Client: Which surface of staphylocoagulase, the *Staphylococcus aureus* protein that activates prothrombin, does this nanobody cover? These are the chains in question.
Target, staphylocoagulase: MLKKIILGILIFSSIGVAQTNKEIIDAGNERQKMVFDKNFNSTKDRTAVANSNYTEVMTTLYNENRAYFDKEFARLSGNRRSNFRTMYAYYSDYVVEYRKFLQNAFGAFLADVGDFQSYAYTNNYLLLETFNLNMNTYLEAEKDGKTVDENINAIYDYLYSAGDKIDKEEYKKMPVSRMQAIVNEEYDKLEKLLDIRGNEGKGMKKAATTSKSSLKKIRKSYNNYDKWFDDYVNTSSLSYENKEKLKKIVKFETISNIKFVIQAIEKETDK
Starting nanobody: QVQLQESGGGLVQPGGSLRLSCAASGTFFRLDILGWYRQAPGKERELVASIFSTGLTKYAESVEGRFTISRDNVKNTLYLQMNSLKPEDTAMYYCRDIIMRSWGQGTQVTVSS

Computed backbone of the complex, before any changes:
Amino acid sequence: MLKKIILGILIFSSIGVAQTNKEIIDAGNERQKMVFDKNFNSTKDRTAVANSNYTEVMTTLYNENRAYFDKEFARLSGNRRSNFRTMYAYYSDYVVEYRKFLQNAFGAFLADVGDFQSYAYTNNYLLLETFNLNMNTYLEAEKDGKTVDENINAIYDYLYSAGDKIDKEEYKKMPVSRMQAIVNEEYDKLEKLLDIRGNEGKGMKKAATTSKSSLKKIRKSYNNYDKWFDDYVNTSSLSYENKEKLKKIVKFETISNIKFVIQAIEKETDK
Amino acid sequence: QVQLQESGGGLVQPGGSLRLSCAASGTFFRLDILGWYRQAPGKERELVASIFSTGLTKYAESVEGRFTISRDNVKNTLYLQMNSLKPEDTAMYYCRDIIMRSWGQGTQVTVSS
């Protein structure tokens, strides 16, 4: 009964009924909860089942979120379809490189986290959900500009950390050029932090070198995605104001991802 | 800077229930792993339960089926529902942001007849 209801909700969400980003996020959270409940069939095996099934669960949720992408892709035509395919390819490269980075850096610098492969697959799902939210925001804005602010706010809420020193509302107000400056600053800061960590601990040099190489690949793949998303938005019929809002959410995504890593590896509060 | 504050501990009879709360600030909500740890007198801290940002959970065998971890992402609050409490559950309970390696100050749970 629950499996059919959940599948029905997912299929309904994937068939292009008008949706807000909040509804997409809430449906995704509900799917995760239901998949979790399915995997806990026995009390004595609950923790073991969850750990062993984690990668499979995240892969399943990734594939289900792909259905929204496939439906919206089929609706596009001409240059928009071609640009969307290219943009998705660059974003997929970013997803792979970010996962590899987390596995390497967290394995070296966060020994307490445990199963980094399972954790990195959580990030695959979350990254692809963000891509779906960006695409939904764009497509709904073309239909009716009234939904742009609601959908943008949901993305900021989805990505924002209360530990960020820049207030969420300040991000929404700043110009695209300042957002890009912050992107550059955060990547440079993380690169310097990796150098520091590699020099402070004997045996850490190789991990830092590997992580810096991976960071360079992340930065390149994300810059390609960001450029193609900007180009995609710029060819739209959206207002100048709405184009600017859309360009910022992609930049905010990489800021959030990089700040998370910096904060995780910069210090331990207990030793 | 993650800050964590536990509450809800107390004295309870065997077989009773308690619900612990942890108010969190400064967490990277979408990417974190939150958990409850406990430390009995003379013992090391041990993981009791953890919850990923996606809602997936992990439990220690000793509490499986009796304890339930949950999180309210709107309130940024972590919970531990503790049912069928036993004297061996007596400990100081700590909230932790596992990725950021941050600890709360703890709340005492005492299970005594």

Consultant: It covers a mostly helical, largely greasy surface. The target offers Phe36, Tyr54, Phe106, Leu110, Tyr119, Phe260 and Ala264, with charged Asp112, Asp115 and Lys259 among them and a loop from Ser161 to Ile166 at one side. In the starting pose, the nanobody's first binding loop (CDR1) lies near that loop and Phe260. Leu56 in CDR2 covers the target's Phe36 and Tyr54, while Ile99 in CDR3 reaches Phe106, Phe260 and Ala264. Structures and verdicts alike are computed by a model, not measured at the bench. Numbers simply count along each chain, not by an antibody scheme.

Client: The first candidate has two mutations in CDR2, valine in place of Thr54 and alanine in place of Tyr59. How does it compare with the starting design?

Consultant: It is predicted to bind more tightly, so both mutations enter the template. Thr54 rests on the target's Thr122; Val54 lies against Gln32 and Leu126 instead. Tyr59 only grazes the target's Arg46, and Ala59 has no steady contact. Valine's greasy side chain may suit Leu126 better than threonine's hydroxyl, but the pair came together, so neither can claim the gain.

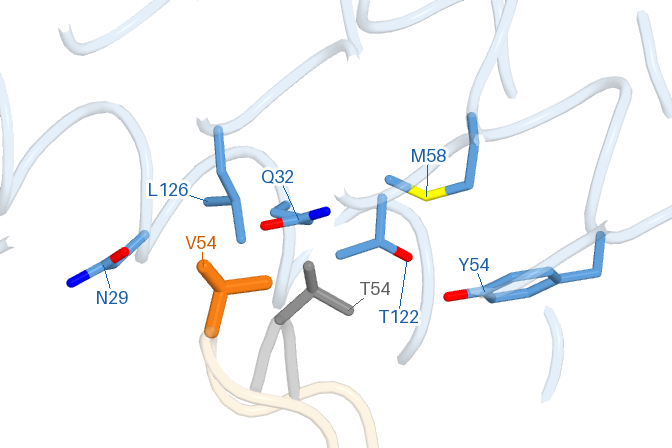
Valine in place of Thr54, with the old side chain gray, the new one orange and the target's residues, including Gln32, Thr122 and Leu126, blue. Throughout, dashed lines are the polar contacts of just the one model drawn; the discussion ignores those that don't recur across predictions.

Client: Next, tyrosine in place of Phe52 in CDR2, together with leucine in place of Ile98 in CDR3?

Consultant: This candidate underperforms in silico by a wide margin, and the template stays put. In the template, Phe52 packs against the target's Tyr54 and Ile98 lightly meets Val113. With both mutations the model finds no placement it trusts, so there are no new contacts to compare. The added hydroxyl of Tyr52 may sit badly among aromatic neighbors, though this pair cannot show which mutation does the harm.

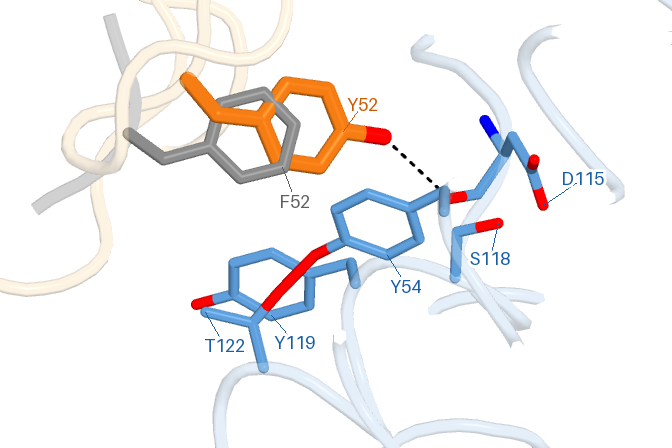
Tyrosine in place of Phe52, shown with the target's Tyr54, Ser118, Tyr119 and Thr122.

Client: What about serine in place of Gly26, at the start of CDR1?

Consultant: The calculation disfavors it, and the template is kept. Gly26 makes only slight contact with the target's Ala162; Ser26 touches Ala162 and Gly163 just as lightly. Those contacts do not explain the drop. Perhaps even a small side chain is unwelcome here.

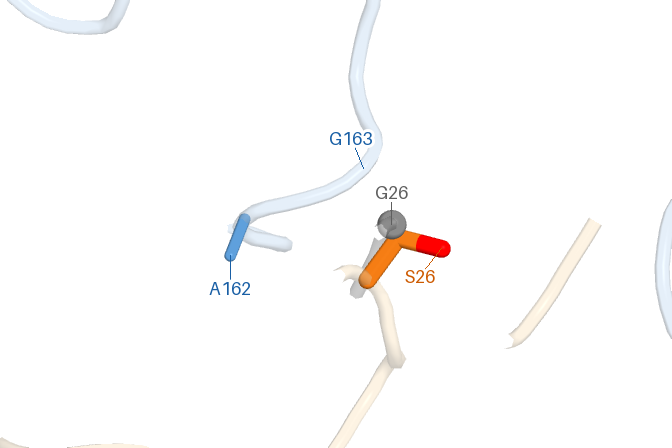
Serine in place of Gly26, beside the target's Ala162 and Gly163.

Client: And serine in place of Asp32, also in CDR1?

Consultant: This one is predicted to bind much more tightly, and Ser32 joins Val54 and Ala59 in the template. Asp32 just brushes the target's Phe260; Ser32 brushes Phe260 and Tyr119. The larger change is around it. The pose shifts, and the backbones of the nanobody's Gly26 and Thr27 now hydrogen-bond to the target's Gly163 and Lys165, with Gly26 also reaching Gln263. A small, neutral side chain may simply be easier to place beside aromatic rings than a charged one.

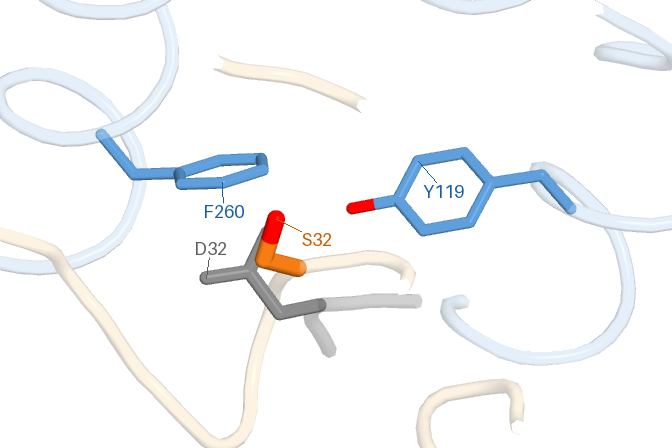
Serine in place of Asp32, near the target's Tyr119 and Phe260.

Client: Consider serine in place of Leu56 in CDR2.

Consultant: It falls far behind the template, which is unchanged. Leu56 packs on the target's Phe36 and Tyr54, whereas Ser56 keeps only Phe36. The CDR1 backbone hydrogen bonds to Gly163, Asp164 and Lys165 disappear as well. Serine is probably too small and too polar to cover two aromatic rings.

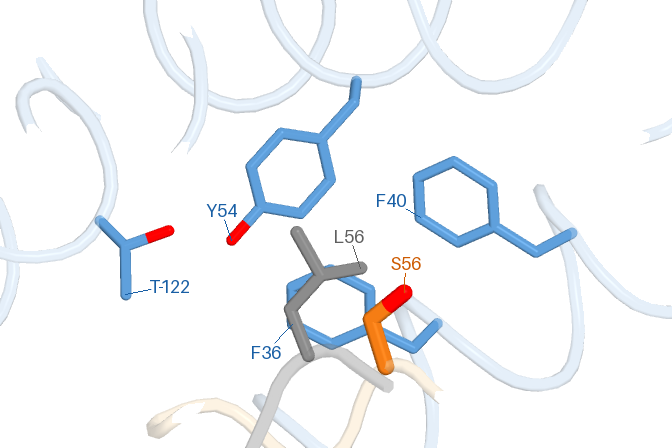
Serine in place of Leu56, with the target's Phe36, Phe40, Tyr54 and Thr122.

Client: Suppose threonine goes back in place of Val54 and tyrosine in place of Ala59, with Ser32 kept?

Consultant: The calculation strongly disfavors that, so Val54 and Ala59 remain. Val54 touches the target's Met58, Thr122, Tyr125 and Leu126; Thr54 keeps Thr122 and Leu126. Position 59 has no steady contact either way. Threonine's polarity may cost something beside these greasy residues, but two mutations moved at once, so the share of each is open.

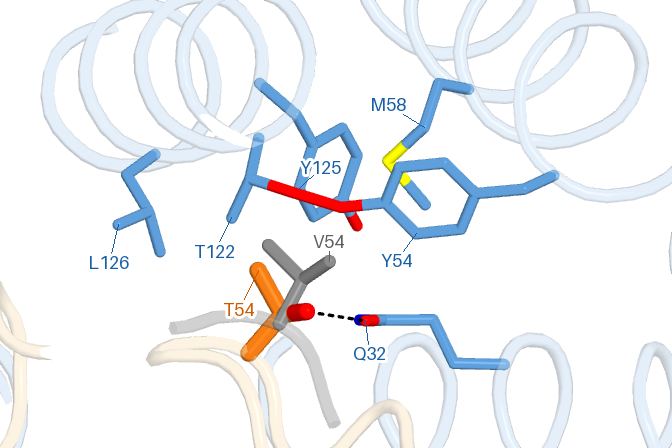
Threonine in place of Val54 in the double mutant, with the target's Met58, Thr122, Tyr125 and Leu126.

Client: Now leucine in place of Ile98, this time alone?

Consultant: It is predicted to bind more weakly, and the template holds. Both side chains make the same faint contact with the target's Val113. Elsewhere, the nanobody's Ser53 no longer packs on Leu126. Nothing at position 98 itself accounts for the result; the two residues are equal in size but branch differently, which may matter to the loop.

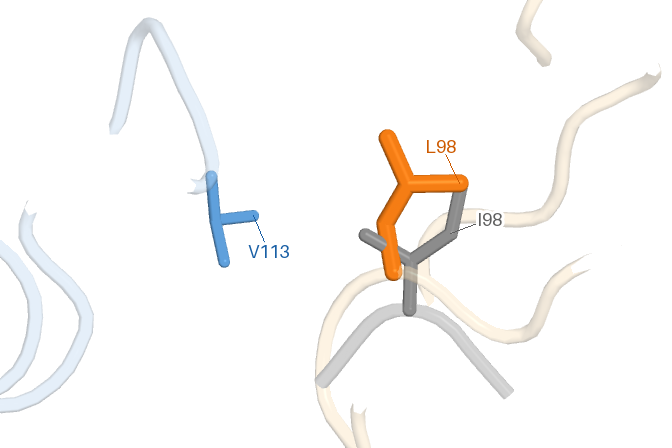
Leucine in place of Ile98, next to the target's Val113.

Client: Then asparagine in place of Lys58 in CDR2, paired with leucine in place of Met100 in CDR3?

Consultant: This candidate is predicted to bind much more weakly, leaving the template as it was. Lys58 forms a salt bridge with the target's Asp115; Asn58 only skims Thr47. Leu100 keeps all of Met100's partners, namely Phe260, Gln263 and Ala264. Losing the positive charge opposite Asp115 is the likelier cause, though the pairing leaves that unproven.

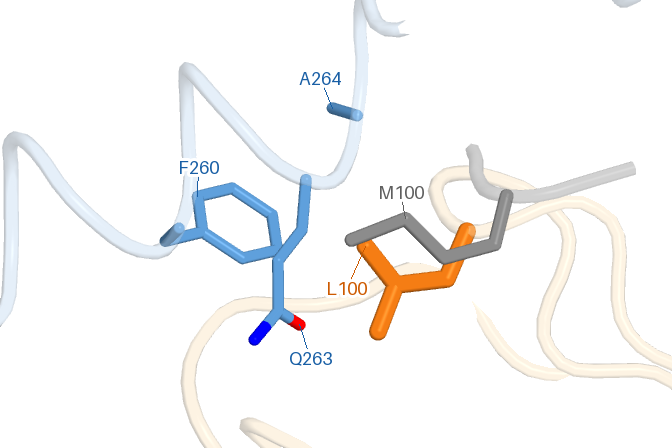
Leucine in place of Met100, against the target's Phe260, Gln263 and Ala264.

Client: How does leucine in place of Ile99 in CDR3 fare?

Consultant: Much worse than the template, by the model's reckoning, so Ile99 stays. Ile99 packs on the target's Phe106, Phe116, Tyr119, Phe260 and Ala264. Leu99 keeps the four aromatic partners but loses Ala264, and the backbone bonds from Gly26 and Thr27 go too. With size and greasiness matched, the difference probably lies in the side chain's shape.

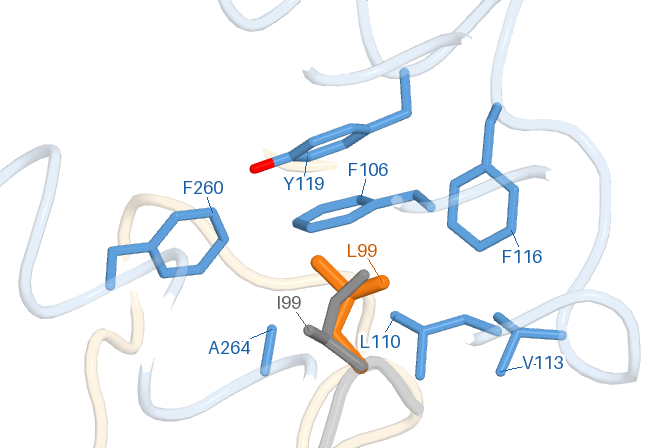
Leucine in place of Ile99, among the target's Phe106, Phe116, Tyr119, Phe260 and Ala264.

Client: What does tyrosine in place of Thr27 in CDR1 do?

Consultant: It underperforms heavily in silico, and Thr27 is retained. Thr27 meets the target through a backbone-to-backbone hydrogen bond with Lys165. Tyr27 loses that and gains only glancing contact with Tyr160, Gly163 and Gln263. The bulky ring may keep the loop from settling as closely.

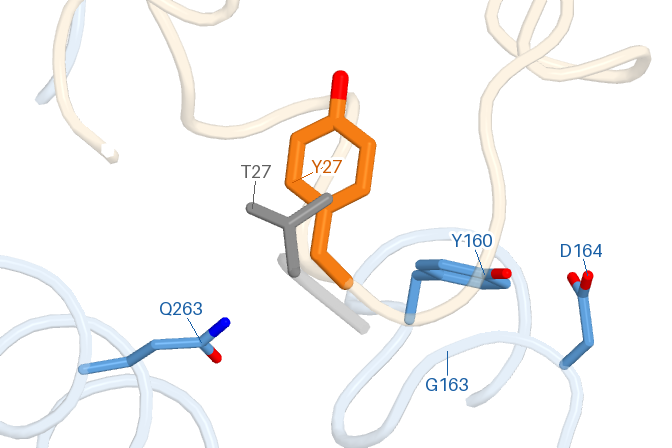
Tyrosine in place of Thr27, near the target's Tyr160, Gly163, Asp164 and Gln263.

Client: And proline in place of Leu31, in the same loop?

Consultant: Again the prediction is far weaker binding, with no change to the template. Oddly, Pro31 keeps both of Leu31's contacts, a backbone hydrogen bond to the target's Tyr119 and packing on Phe260. The pose shifts, however, and the Gly26 and Thr27 backbone bonds are lost. Proline's rigidity may suit this loop poorly.

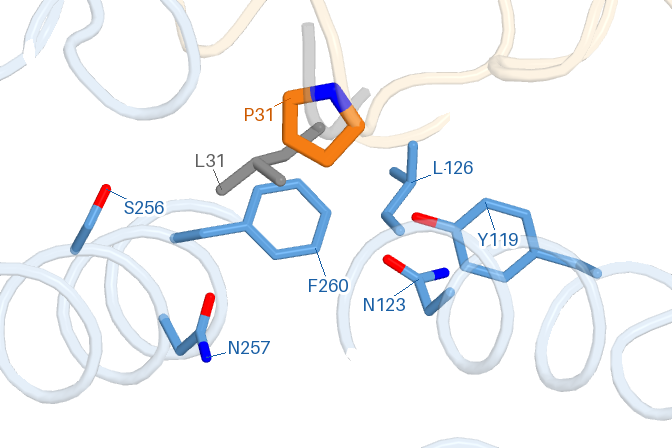
Proline in place of Leu31, with the target's Tyr119, Asn123, Leu126 and Phe260.

Client: Leucine in place of Phe29, still in CDR1?

Consultant: It is disfavored by the calculation, and Phe29 stays. The backbone of Phe29 hydrogen-bonds to the target's Asp164, while Leu29 has no steady contact. Thr27's bond to Lys165 goes as well. Leucine, smaller and not aromatic, may support the loop less well.

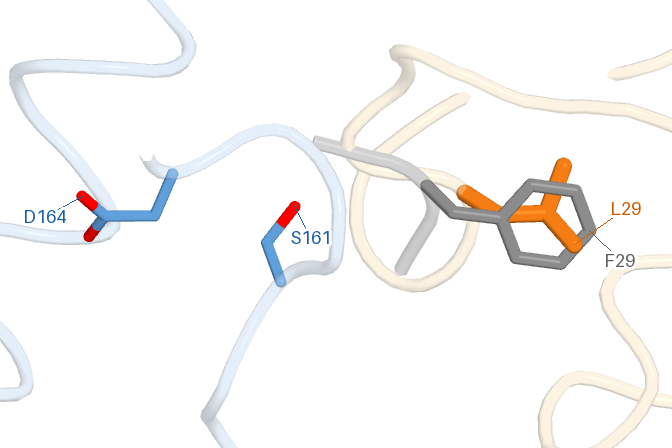
Leucine in place of Phe29, near the target's Ser161 and Asp164.

Client: What if threonine replaces Val54 with Ala59 left alone?

Consultant: The predicted loss is large, and Val54 stays in the template. Thr54 still packs on the target's Met58 and Thr122 but gives up Tyr125 and Leu126, and the pose shifts. Because this mutation stands alone, it shows that valine matters at 54 in this template. The likely reason is polarity, since the two side chains are close in size.

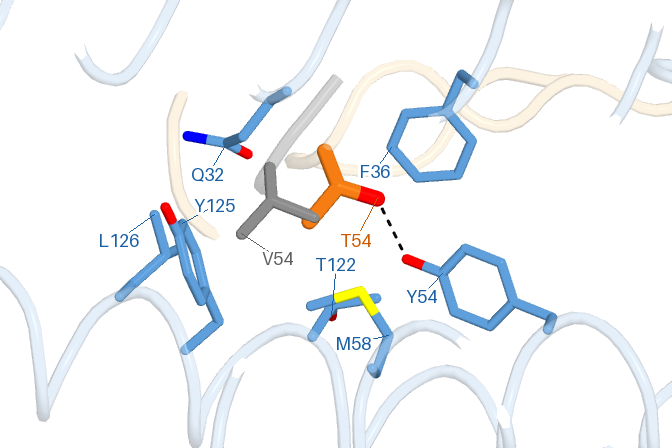
Threonine in place of Val54 as a single mutation, with the target's Met58, Thr122, Tyr125 and Leu126.

Client: Next, histidine in place of Phe28 in CDR1, with leucine in place of Ile99?

Consultant: That candidate lands far below the template, which does not change. Phe28 packs on the target's Lys165, Ile166, Ser256, Lys259 and Phe260; His28 keeps Phe260 and adds Ser161. Leu99 loses Tyr119 and Ala264. Histidine's greater polarity may hurt, but leucine at 99 already brings a large predicted loss alone, so histidine's part is unclear.

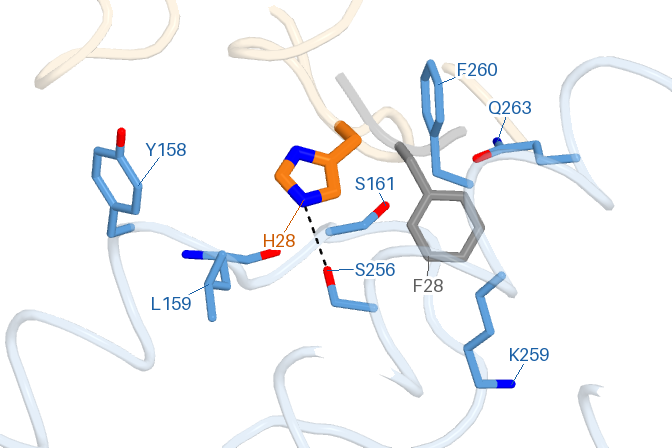
Histidine in place of Phe28, around the target's Ser161, Ser256, Lys259 and Phe260.

Client: And lysine in place of Gly26 with phenylalanine in place of Ser53 in CDR2?

Consultant: It is predicted to bind far more weakly, and the template stands. There, Gly26 bonds through its backbone to the target's Gly163 and Gln263, while Ser53 hydrogen-bonds to Thr122 and packs on Leu126. The model reaches no dependable pose for the mutant. Both new side chains are much larger, so crowding is plausible, but the blame cannot be divided.

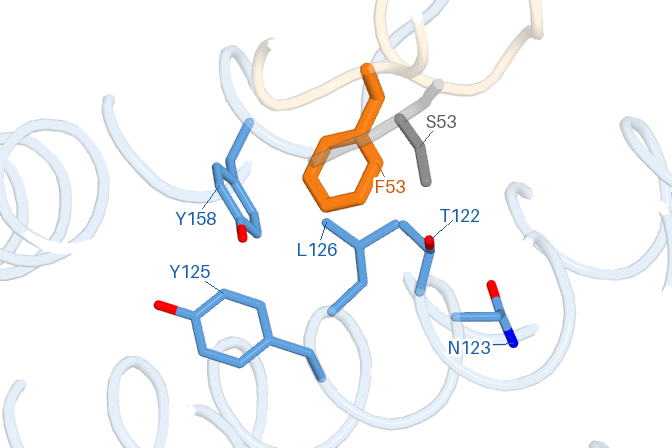
Phenylalanine in place of Ser53, with the target's Thr122, Asn123, Tyr125 and Leu126.

Client: Which design comes out ahead overall?

Consultant: The one carrying Ser32, Val54 and Ala59, which is predicted to bind far more tightly than the starting nanobody. Whether it binds in reality is unknown.
Best design: QVQLQESGGGLVQPGGSLRLSCAASGTFFRLSILGWYRQAPGKERELVASIFSVGLTKAAESVEGRFTISRDNVKNTLYLQMNSLKPEDTAMYYCRDIIMRSWGQGTQVTVSS

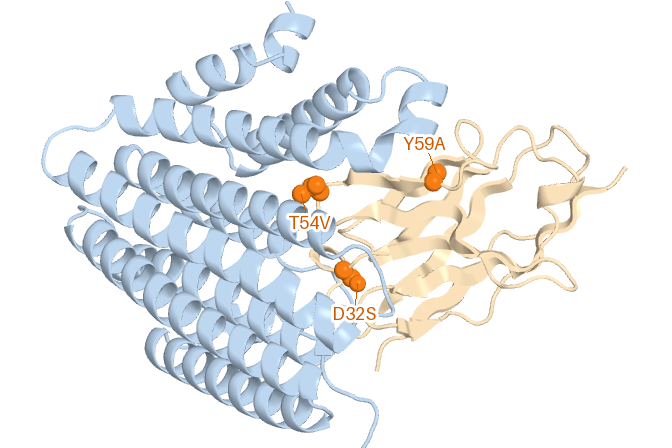
The whole complex, with the target pale blue, the nanobody pale orange, and the side chains at 32, 54 and 59 that differ from the start as orange spheres.

Client: What, then, does this target want from a binder?

Consultant: The predictions favor greasy side chains of the right shape over its helices. In CDR2, that means leucine at 56 for the target's Phe36 and Tyr54, and valine rather than threonine at 54 for the patch around Met58, Tyr125 and Leu126. In CDR3, isoleucine is preferred to leucine at 99, amid Phe106, Phe116, Tyr119, Phe260 and Ala264, and also at 98, where contacts do not say why.

CDR1 works largely through its backbone, along the target's Gly163 to Lys165. The predictions favor glycine over serine at 26, threonine over tyrosine at 27, phenylalanine over leucine at 29, leucine over proline at 31, and small, neutral serine over aspartate at 32.

Some lessons stay tentative, because the mutations came in pairs. A positive charge at 58 probably helps by facing Asp115, and phenylalanine at 28 and 52 and serine at 53 look worth keeping. The effects of alanine at 59 and leucine at 100 remain unresolved. What to avoid, on these predictions, is polar substitution on the greasy patch, bulk or rigidity in CDR1, and the assumption that a similar side chain with similar contacts will do equally well.